Target, the ascorbate-specific PTS system EIIA component from Brachyspira (possibly a single domain): MLKELLKDNIQIIDSVSDWQEALSIGAYCLLKKGFIKEEYIKAIINDVYKYGPYIVLTDGVAMPHSRPENGVIKKSMSLLKVRNAVDFYKTEKKVYLFFTLAAEDSNSHQDAVLELADFLCDNEKLNKLITEDLNEKEILNLI

Starting binder, a 113-residue nanobody: QVQLVESGGGLVQPGRSLRLSCAASGYSRTILLMAWYRQAPGKQRELVASINLNGDTNYADSVKGRFTISRDNGKNTVYLQMNSLKPEDTAVYYCNVFGKLYWGQGTQVTVSS

A model of the two together, with the target as the first chain:
């Protein structure tokens, strides 16, 4: 489930200027494929301003998302890895990995979120994803 | 369907303590991120505290040193111990999981002499 959602939706870049750019870049491949509307990207950013850094799951990892009615067309997920740590809104946590989630309803992504939770509990695999220079194929094999 | 039920709110005098709890039902797996938010009258909802799967915590500056978030992963339950309460802490407190995805109904906390 998680691996299938992420296939062809993984990007690796060196750095971004700020957390808003990270969210925009991370979601762009889903927008380009028609899985989300542009308003979904705006909603994610606006929700961070409104609610604080609620999308930061653990050190190094965020899961950008908003409500389905804000522009989800098709269930999808992307991963953006930024090699240089990204400072995030109103938190001291640094972020390297952005798992953008588009869910069609409140239950449509539970299996993928569970698989992500299992992956994030594996400190060895998570550290490998953050620190090593892996390509998309190697990342998919790790997940 | 995930449902969140908050409890433990009430009316207390300044300097006193309250302990909020929130149980998530309809979801049998461990939740990655659990949080408390609050909304005072006429203000935007703001993050109070969050706790991730590893037990790492994040606090709003206004509550650091006074509030403690904790979780029981076996029950998918999150707690907020609120010590040294101030009138400025008066708000509806909301339990939240997965950022914005699931919210509770809220519990009122009123700090007044």
């Amino acid at each position: 489930m998680l691996k299938e959602l992420l296939k062809d939706n993984i990007q690796i870049i060196d750095s971004v200027s700020d957390w808003q750019e990270a969210l925009s870049i991370g979601a762009y491949c889903l927008l380009k494929k028609g899985f989300i509307k542009e308003e979904y990207i705006k909603a994610i950013i606006n929700d961070v301003y409104k609610y604080g850094p609620y999308i930061v799951l653990t050190d190094g990892v965020a899961m950008p998302h908003s409500r389905p009615e804000n522009g989800v067309i098709k269930k999808s997920m992307s991963l953006l890895k930024v090699r240089n740590a990204v400072d995030f809104y109103k938190t001291e946590k640094k972020v390297y990995l952005f798992f953008t989630l588009a869910a069609e309803d409140s239950n449509s992504h539970q299996d993928a979120v569970l698989e992500l939770a299992d992956f994030l509990c594996d400190n060895e695999k998570l550290n490998k994803l953050i620190t090593e220079d892996l390509n998309e194929k190697e990342i998919l094999n790790l997940i | 369907q995930v449902q969140l039920v908050e409890s433990g709110g009430g009316l207390v005098q300044p300097g006193r303590s309250l302990r909020l709890s929130c149980a998530a039902s309809g979801y049998s797996r461990t939740i990655l991120l659990m949080a408390w938010y609050r909304q005072a009258p006429g203000k935007q909802r703001e993050l109070v505290a969050s706790i991730n799967l590893n037990g790492d915590t994040n606090y709003a500056d206004s509550v650091k040193g006074r509030f403690t978030i904790s979780r029981d992963n076996g029950k998918n339950t999150v707690y907020l111990q609120m010590n040294s309460l101030k009138p400025e802490d008066t708000a509806v407190y909301y339990c939240n999981v997965f950022g914005k995805l699931y919210w509770g109904q809220g519990t009122q906390v009123t700090v007044s002499s």

The site comprised a loop region around target Leu57 and Thr58, flanked by Asp47 and Arg67, and a helical stretch from Ser106 to Ala117. Initially, the binder's CDR1 lay against target Leu57, Leu114 and Ala117, CDR2 against Leu57 and Thr58, and CDR3 against Asp47, Arg67, Ser106, His109 and Val113. All structures and outcomes were computed, and none was tested experimentally. Each mutant was made from and compared with the template, the best binder up to that point. Numbering is sequential along each chain rather than by an antibody scheme.

## Mutant 1

Gly99Asp/Leu101Ser, in CDR3, was predicted to be neutral. Gly99 had only grazed target His65, whereas Asp99 packed against target His109. Ser101 gave up the leucine's packing on target Ser106 and His109, instead touching Asp105 and hydrogen-bonding to the Ser106 backbone. Gains and losses may have cancelled, and the template was retained.

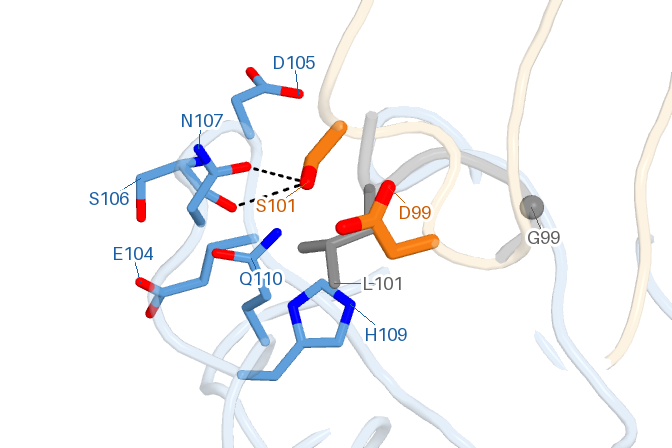
Gly99Asp/Leu101Ser near target Asp105, Ser106 and His109, with old side chains in gray, new ones in orange and target residues in blue. Dashes in these pictures mark polar contacts in a single prediction; a bond that most other predictions lack is treated as absent in the text.

## Mutant 2

Asn52Glu, in CDR2, was predicted to diminish binding. Asn52 had rested on target Leu57, and the mutant could not be placed reliably. A carboxylate beside this hydrophobic side chain would plausibly lose hydration without compensation.

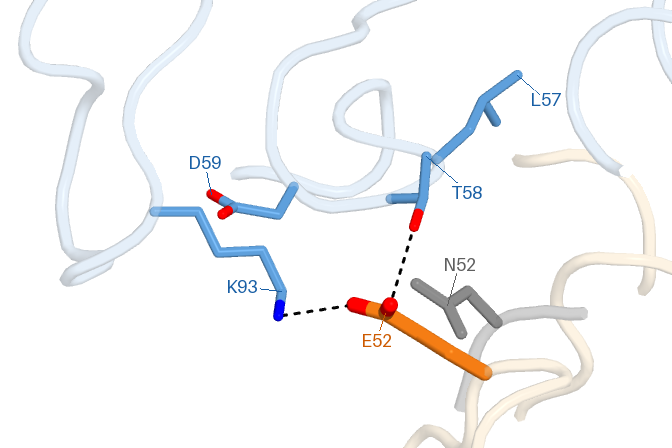
Asn52Glu with target Leu57, Thr58 and Asp59.

## Mutant 3

Asn54Leu/Lys100Met left computed binding about level. In CDR2, Leu54 lost the asparagine's hydrogen bond to target Thr58. In CDR3, Met100 traded the lysine's salt bridge to target Asp47 and packing on Arg67 for contact with Tyr51 and Tyr54 and a backbone hydrogen bond to His65. The new packing may have offset the polar losses; neither substitution was kept.

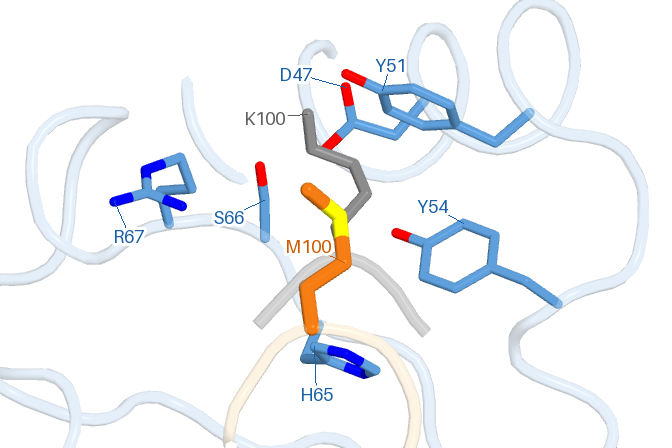
Lys100Met among target Asp47, Tyr51, Tyr54, His65 and Arg67.

## Mutant 4

The CDR1 pair Arg29Leu/Leu32Phe was computed to be unfavorable. Arg29 had lacked a stable partner, while Leu32 had packed against target Ala117. No dependable complex emerged. A phenyl ring may have been too bulky against the helix, although the loss of Arg29 could also have mattered.

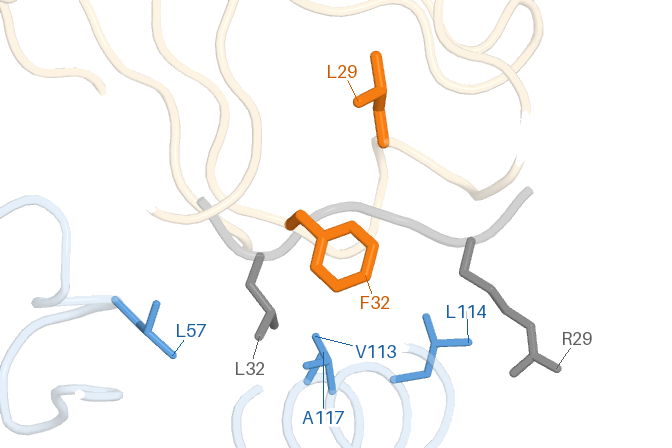
Arg29Leu/Leu32Phe beside target Val113, Leu114 and Ala117.

## Mutant 5

Phe98Leu/Tyr102Trp, in CDR3, was predicted to be harmless but was not adopted. Leu98 preserved the phenylalanine's contact with target Val113. Where Tyr102 had leaned on target Ser106, Trp102 hydrogen-bonded to that residue's backbone and to Asn107, and packed on Gln110 and Val113. Why these additions brought no advantage was unclear.

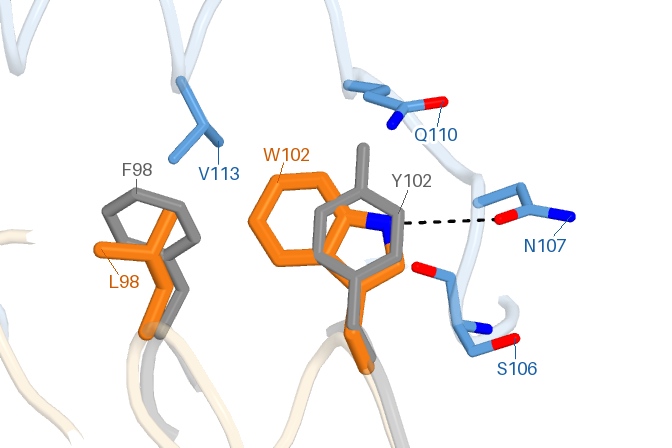
Phe98Leu/Tyr102Trp with target Ser106, Asn107, Gln110 and Val113.

## Mutant 6

With Asn52Arg/Tyr102Ser, computed binding went down. The original residues had packed on target Leu57 and Ser106, respectively, and the mutant had no well-defined position. Either a charge beside Leu57 or removal of the CDR3 ring could have been responsible.

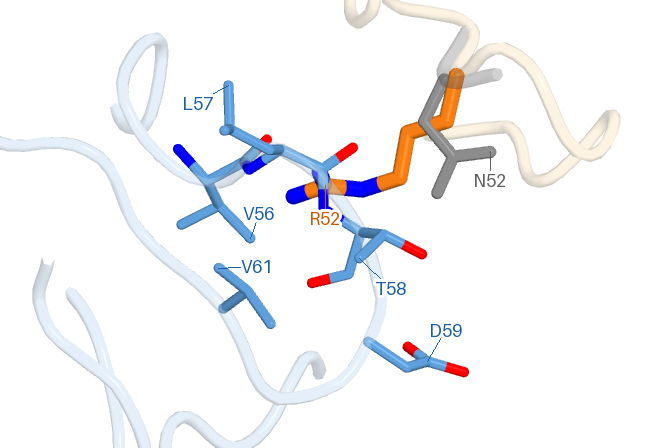
Asn52Arg overlaid on the template's pose, near target Val56, Leu57 and Thr58.

## Mutant 7

Asn52Arg/Gly99Ala was predicted to be deleterious, and gave no trustworthy model. Gly99, at the fringe of target His65, had already accepted aspartate in mutant 1. Suspicion therefore fell on Arg52, consistent with charge of either sign being unwelcome beside target Leu57, though arginine was never tried alone.

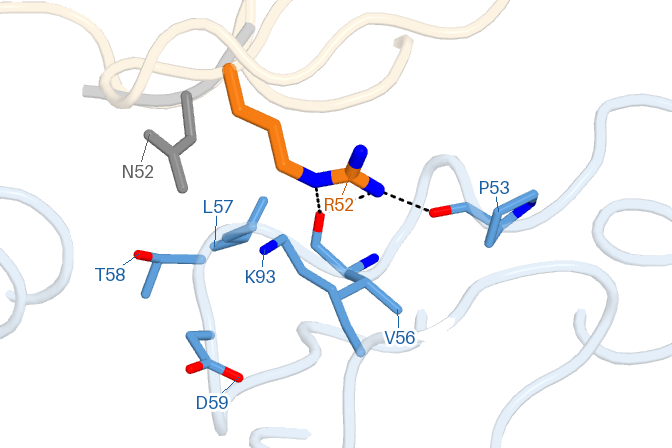
Asn52Arg with target Leu57, Thr58 and Asp59.

## Mutant 8

Asn58Ile/Lys100Leu was predicted to boost binding greatly and became the template. In CDR2, Asn58 had scarcely reached target Pro53, whereas Ile58 packed on both Pro53 and Tyr54. Leu100 abandoned the salt bridge to target Asp47 and settled among Tyr51, Tyr54, His65, Ser66 and Arg67, with a backbone hydrogen bond to His65. Binder Leu53 also gained a main-chain hydrogen bond to target Leu57.

Covering the proline and tyrosine rings with nonpolar side chains probably outweighed the lost ion pair, but the two contributions could not be separated.

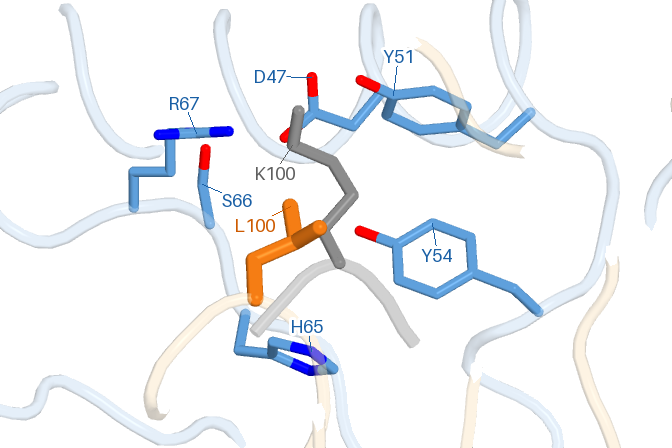
Lys100Leu among target Asp47, Tyr51, Tyr54, His65, Ser66 and Arg67.

## Mutant 9

Leu53His/Leu100Ile was predicted to be harmful. The binder shifted, and His53 in CDR2 exchanged the leucine's contacts with target Leu57 and Thr58 for packing on Cys121 and a hydrogen bond to Asn123. Ile100 kept none of the leucine's contacts steadily. Its branch near the backbone may have fitted poorly, or His53 may have drawn the binder away.

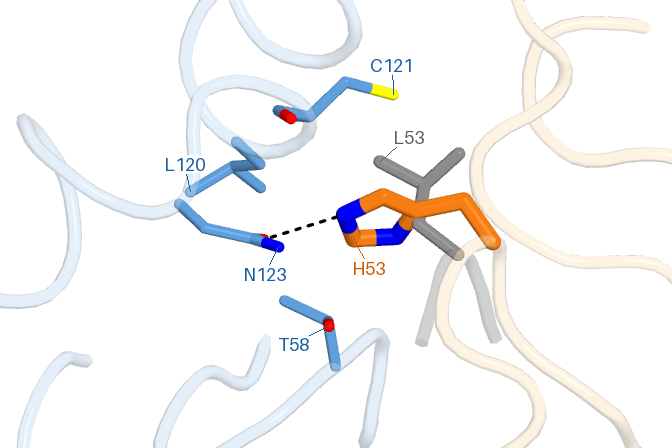
Leu53His with target Thr58, Leu120, Cys121 and Asn123.

## Mutant 10

Computed binding fell with Asn54Val. The asparagine had hydrogen-bonded to target Thr58 and Asp59, which a valine side chain cannot do. Val54 merely brushed Thr58, and binder Leu53 also lost its packing there, suggesting that this loop edge suited a polar partner.

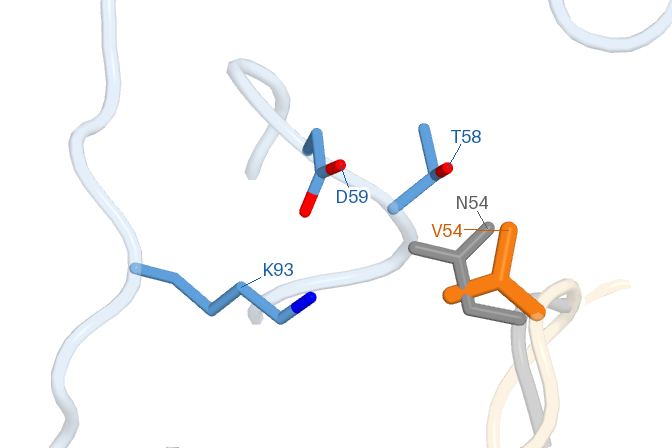
Asn54Val beside target Thr58, Asp59 and Lys93.

## Mutant 11

Leu32Glu was predicted to be strongly deleterious. In this template, Leu32 sat in a hydrophobic patch formed by target Leu57, Leu116, Ala117 and Leu120. The mutant could not be docked convincingly, probably because the patch offered a buried carboxylate no partner.

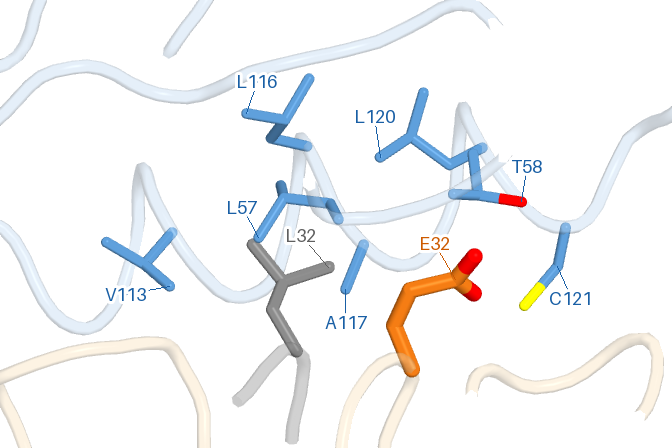
Leu32Glu facing target Leu57, Leu116, Ala117 and Leu120.

## Mutant 12

Asn52Phe/Ile58Tyr was predicted to be beneficial and was carried forward. Asn52 had touched target Leu57 and hydrogen-bonded to the Val56 backbone; Phe52 lost that bond but spanned Leu57, Thr58 and Leu120. Tyr58 kept the isoleucine's contact with target Pro53, left Tyr54, packed on Thr91 and hydrogen-bonded to the Lys90 backbone.

The binder repositioned, bringing its framework Leu47 against target Pro53 and into a main-chain hydrogen bond with Tyr51. Broader coverage by the two rings was a likely explanation, though neither could be credited alone.

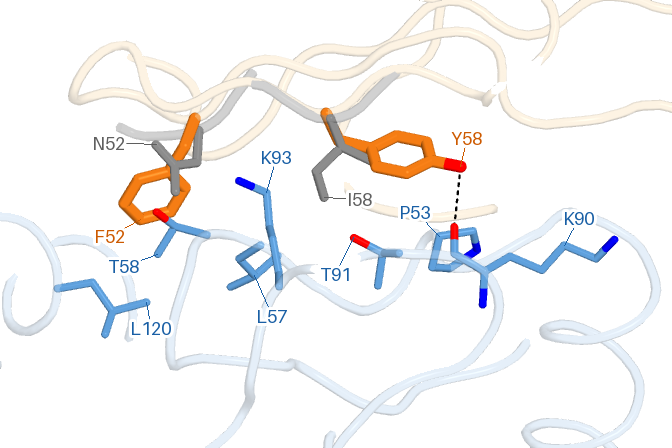
Asn52Phe/Ile58Tyr with target Pro53, Leu57, Thr58, Lys90, Thr91 and Leu120.

## Mutant 13

Leu32Tyr/Tyr102Gly was predicted to diminish binding sharply, and no reliable arrangement was found. Leu32 had packed on target Val113, Ala117 and Leu120, while Tyr102 had touched target Ser106 and hydrogen-bonded to Gln110. As in mutant 4, a ring at position 32 may have been too large, but glycine also removed the side chain at 102.

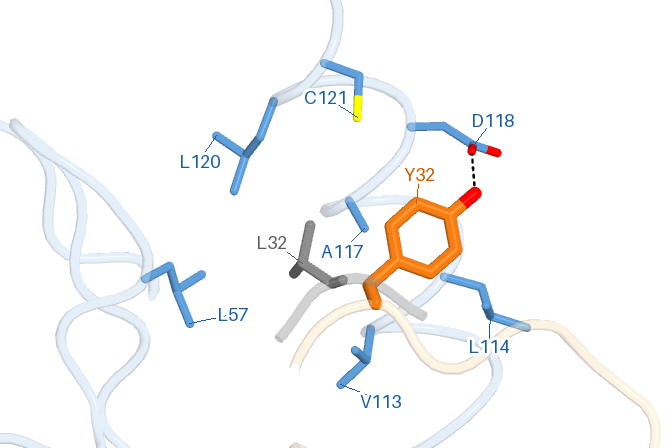
Leu32Tyr against target Val113, Ala117 and Leu120.

## Mutant 14

Tyr58Ala/Phe98Leu was computed to be highly unfavorable, leaving the binding mode uncertain. Alanine was too short to replace the tyrosine at target Pro53, Lys90 and Thr91. Phe98 had packed on target Gln110 and Val113, with a backbone hydrogen bond to His109. Because Leu98 was tolerated in mutant 5, albeit in another background, losing Tyr58 was the likelier cause.

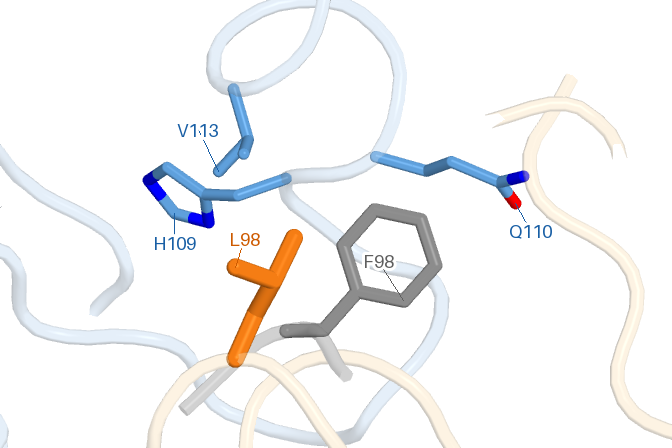
Phe98Leu near target His109, Gln110 and Val113.

## Mutant 15

Computed binding dropped steeply with Phe98Arg/Tyr102Glu. Both rings had lain along the target helix, Phe98 at Gln110 and Val113 and Tyr102 at Ser106 and Gln110. Replacing them with charged side chains yielded no credible complex, perhaps because this largely uncharged surface could not repay their desolvation.

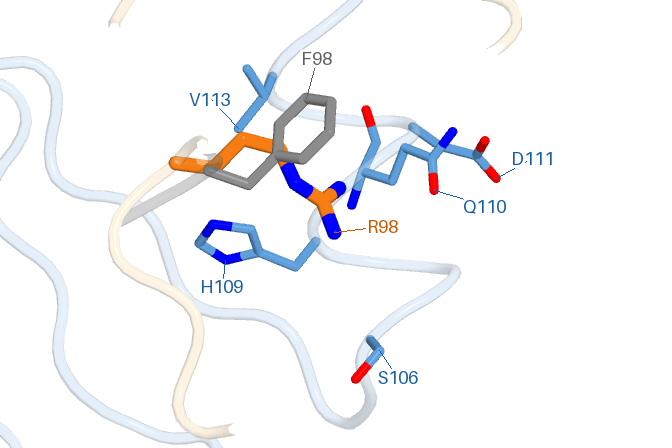
Phe98Arg overlaid on the template's pose, near target His109, Gln110 and Val113.

## Mutant 16

Leu53Pro/Thr57Ile, in CDR2, was predicted to be very harmful. Leu53 had packed on target Cys121, and the Thr57 backbone had hydrogen-bonded to target Lys93. Neither replacement held a lasting contact, and the binder moved, losing the bond between its Leu47 and target Tyr51. Proline restricts the backbone and may have distorted the loop, though Ile57 could have contributed.

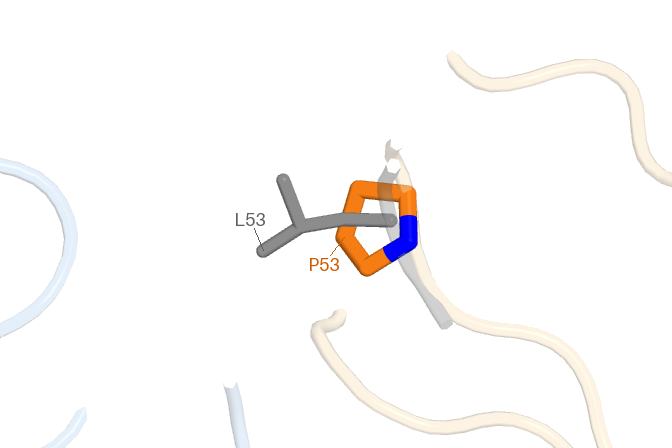
Leu53Pro, with no target residue near enough to be drawn.

## Mutant 17

Asp56Ala, in CDR2, caused a large fall in computed binding. Asp56 had hydrogen-bonded to target Thr58 and the Asp59 backbone and formed a salt bridge with Lys93. A methyl group can make none of these bonds, and the mutant could not be positioned with confidence, implying that the carboxylate was an anchor.

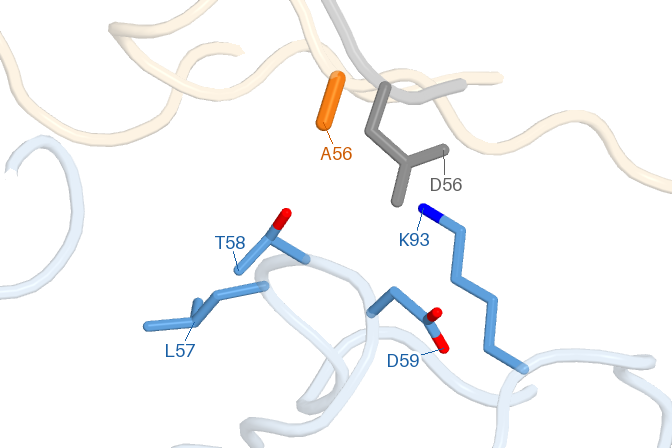
Asp56Ala with target Thr58, Asp59 and Lys93.

## Mutant 18

Phe98Asn was predicted to be helpful and was adopted. Asn98 retained the backbone hydrogen bond to target His109 and the packing on Val113, and hydrogen-bonded to Gln110, which the phenylalanine had only touched. Binder Tyr27 also gained a hydrogen bond to target Gln110, and binder Gly99 a backbone bond to target His65. The small, neutral amide apparently suited this partly polar surface well enough to offset losses in CDR1, including the salt bridge from Arg29 to target Asp118.

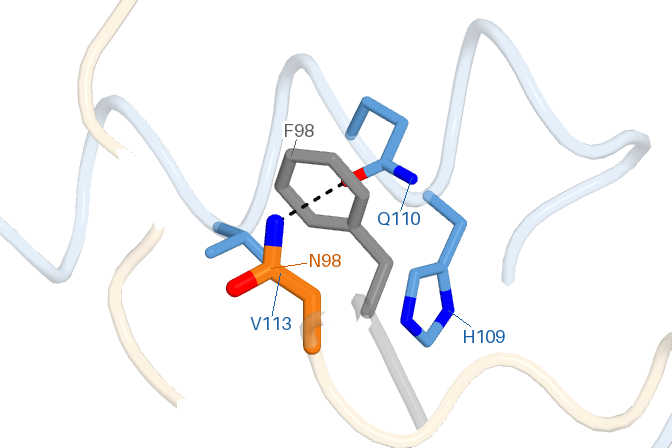
Phe98Asn with target His109, Gln110 and Val113.

## Final design

The best design, mutant 18, carried Asn52Phe/Asn58Tyr/Phe98Asn/Lys100Leu. It was predicted to bind far better than the starting nanobody, through a confidently modelled interface.

Final sequence: QVQLVESGGGLVQPGRSLRLSCAASGYSRTILLMAWYRQAPGKQRELVASIFLNGDTYYADSVKGRFTISRDNGKNTVYLQMNSLKPEDTAVYYCNVNGLLYWGQGTQVTVSS

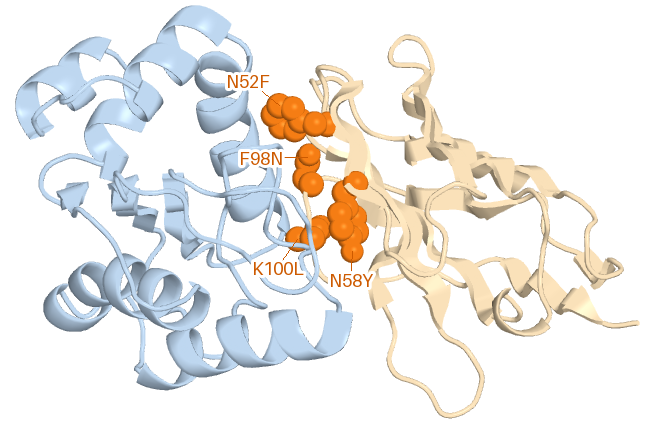
The final complex, with the target in pale blue, the binder in pale orange and side chains differing from the start as orange spheres.

## What the target wants

The predictions favored nonpolar cover for the target's hydrophobic surface from Leu57 to Val113, Ala117 and Leu120, supplied by binder Leu32, Leu33 and Phe52. Binder Tyr58 suited target Pro53 and Thr91 while reaching the Lys90 backbone. Target Tyr51 and Tyr54 were also best met with nonpolar groups: binder Leu100 occupied this region at first, but in the final model Leu101 did so, alongside framework Tyr37 and Leu47, while Leu100 lay on target Ser106 and His109.

Polar side chains were favored where they had specific partners: binder Asp56 at target Thr58, Asp59 and Lys93, and binder Asn98 at target Gln110. Binder Asn54 was preferred to valine, although it was not among the final contacts. The initial salt bridge to target Asp47 appeared dispensable.

The clearest changes to avoid were glutamate at binder position 32 or 52 and alanine at 56. Evidence from paired substitutions only also argued against rings at 32, arginine at 52, proline at 53, truncation of Tyr58 or Tyr102, and simultaneous charges at 98 and 102.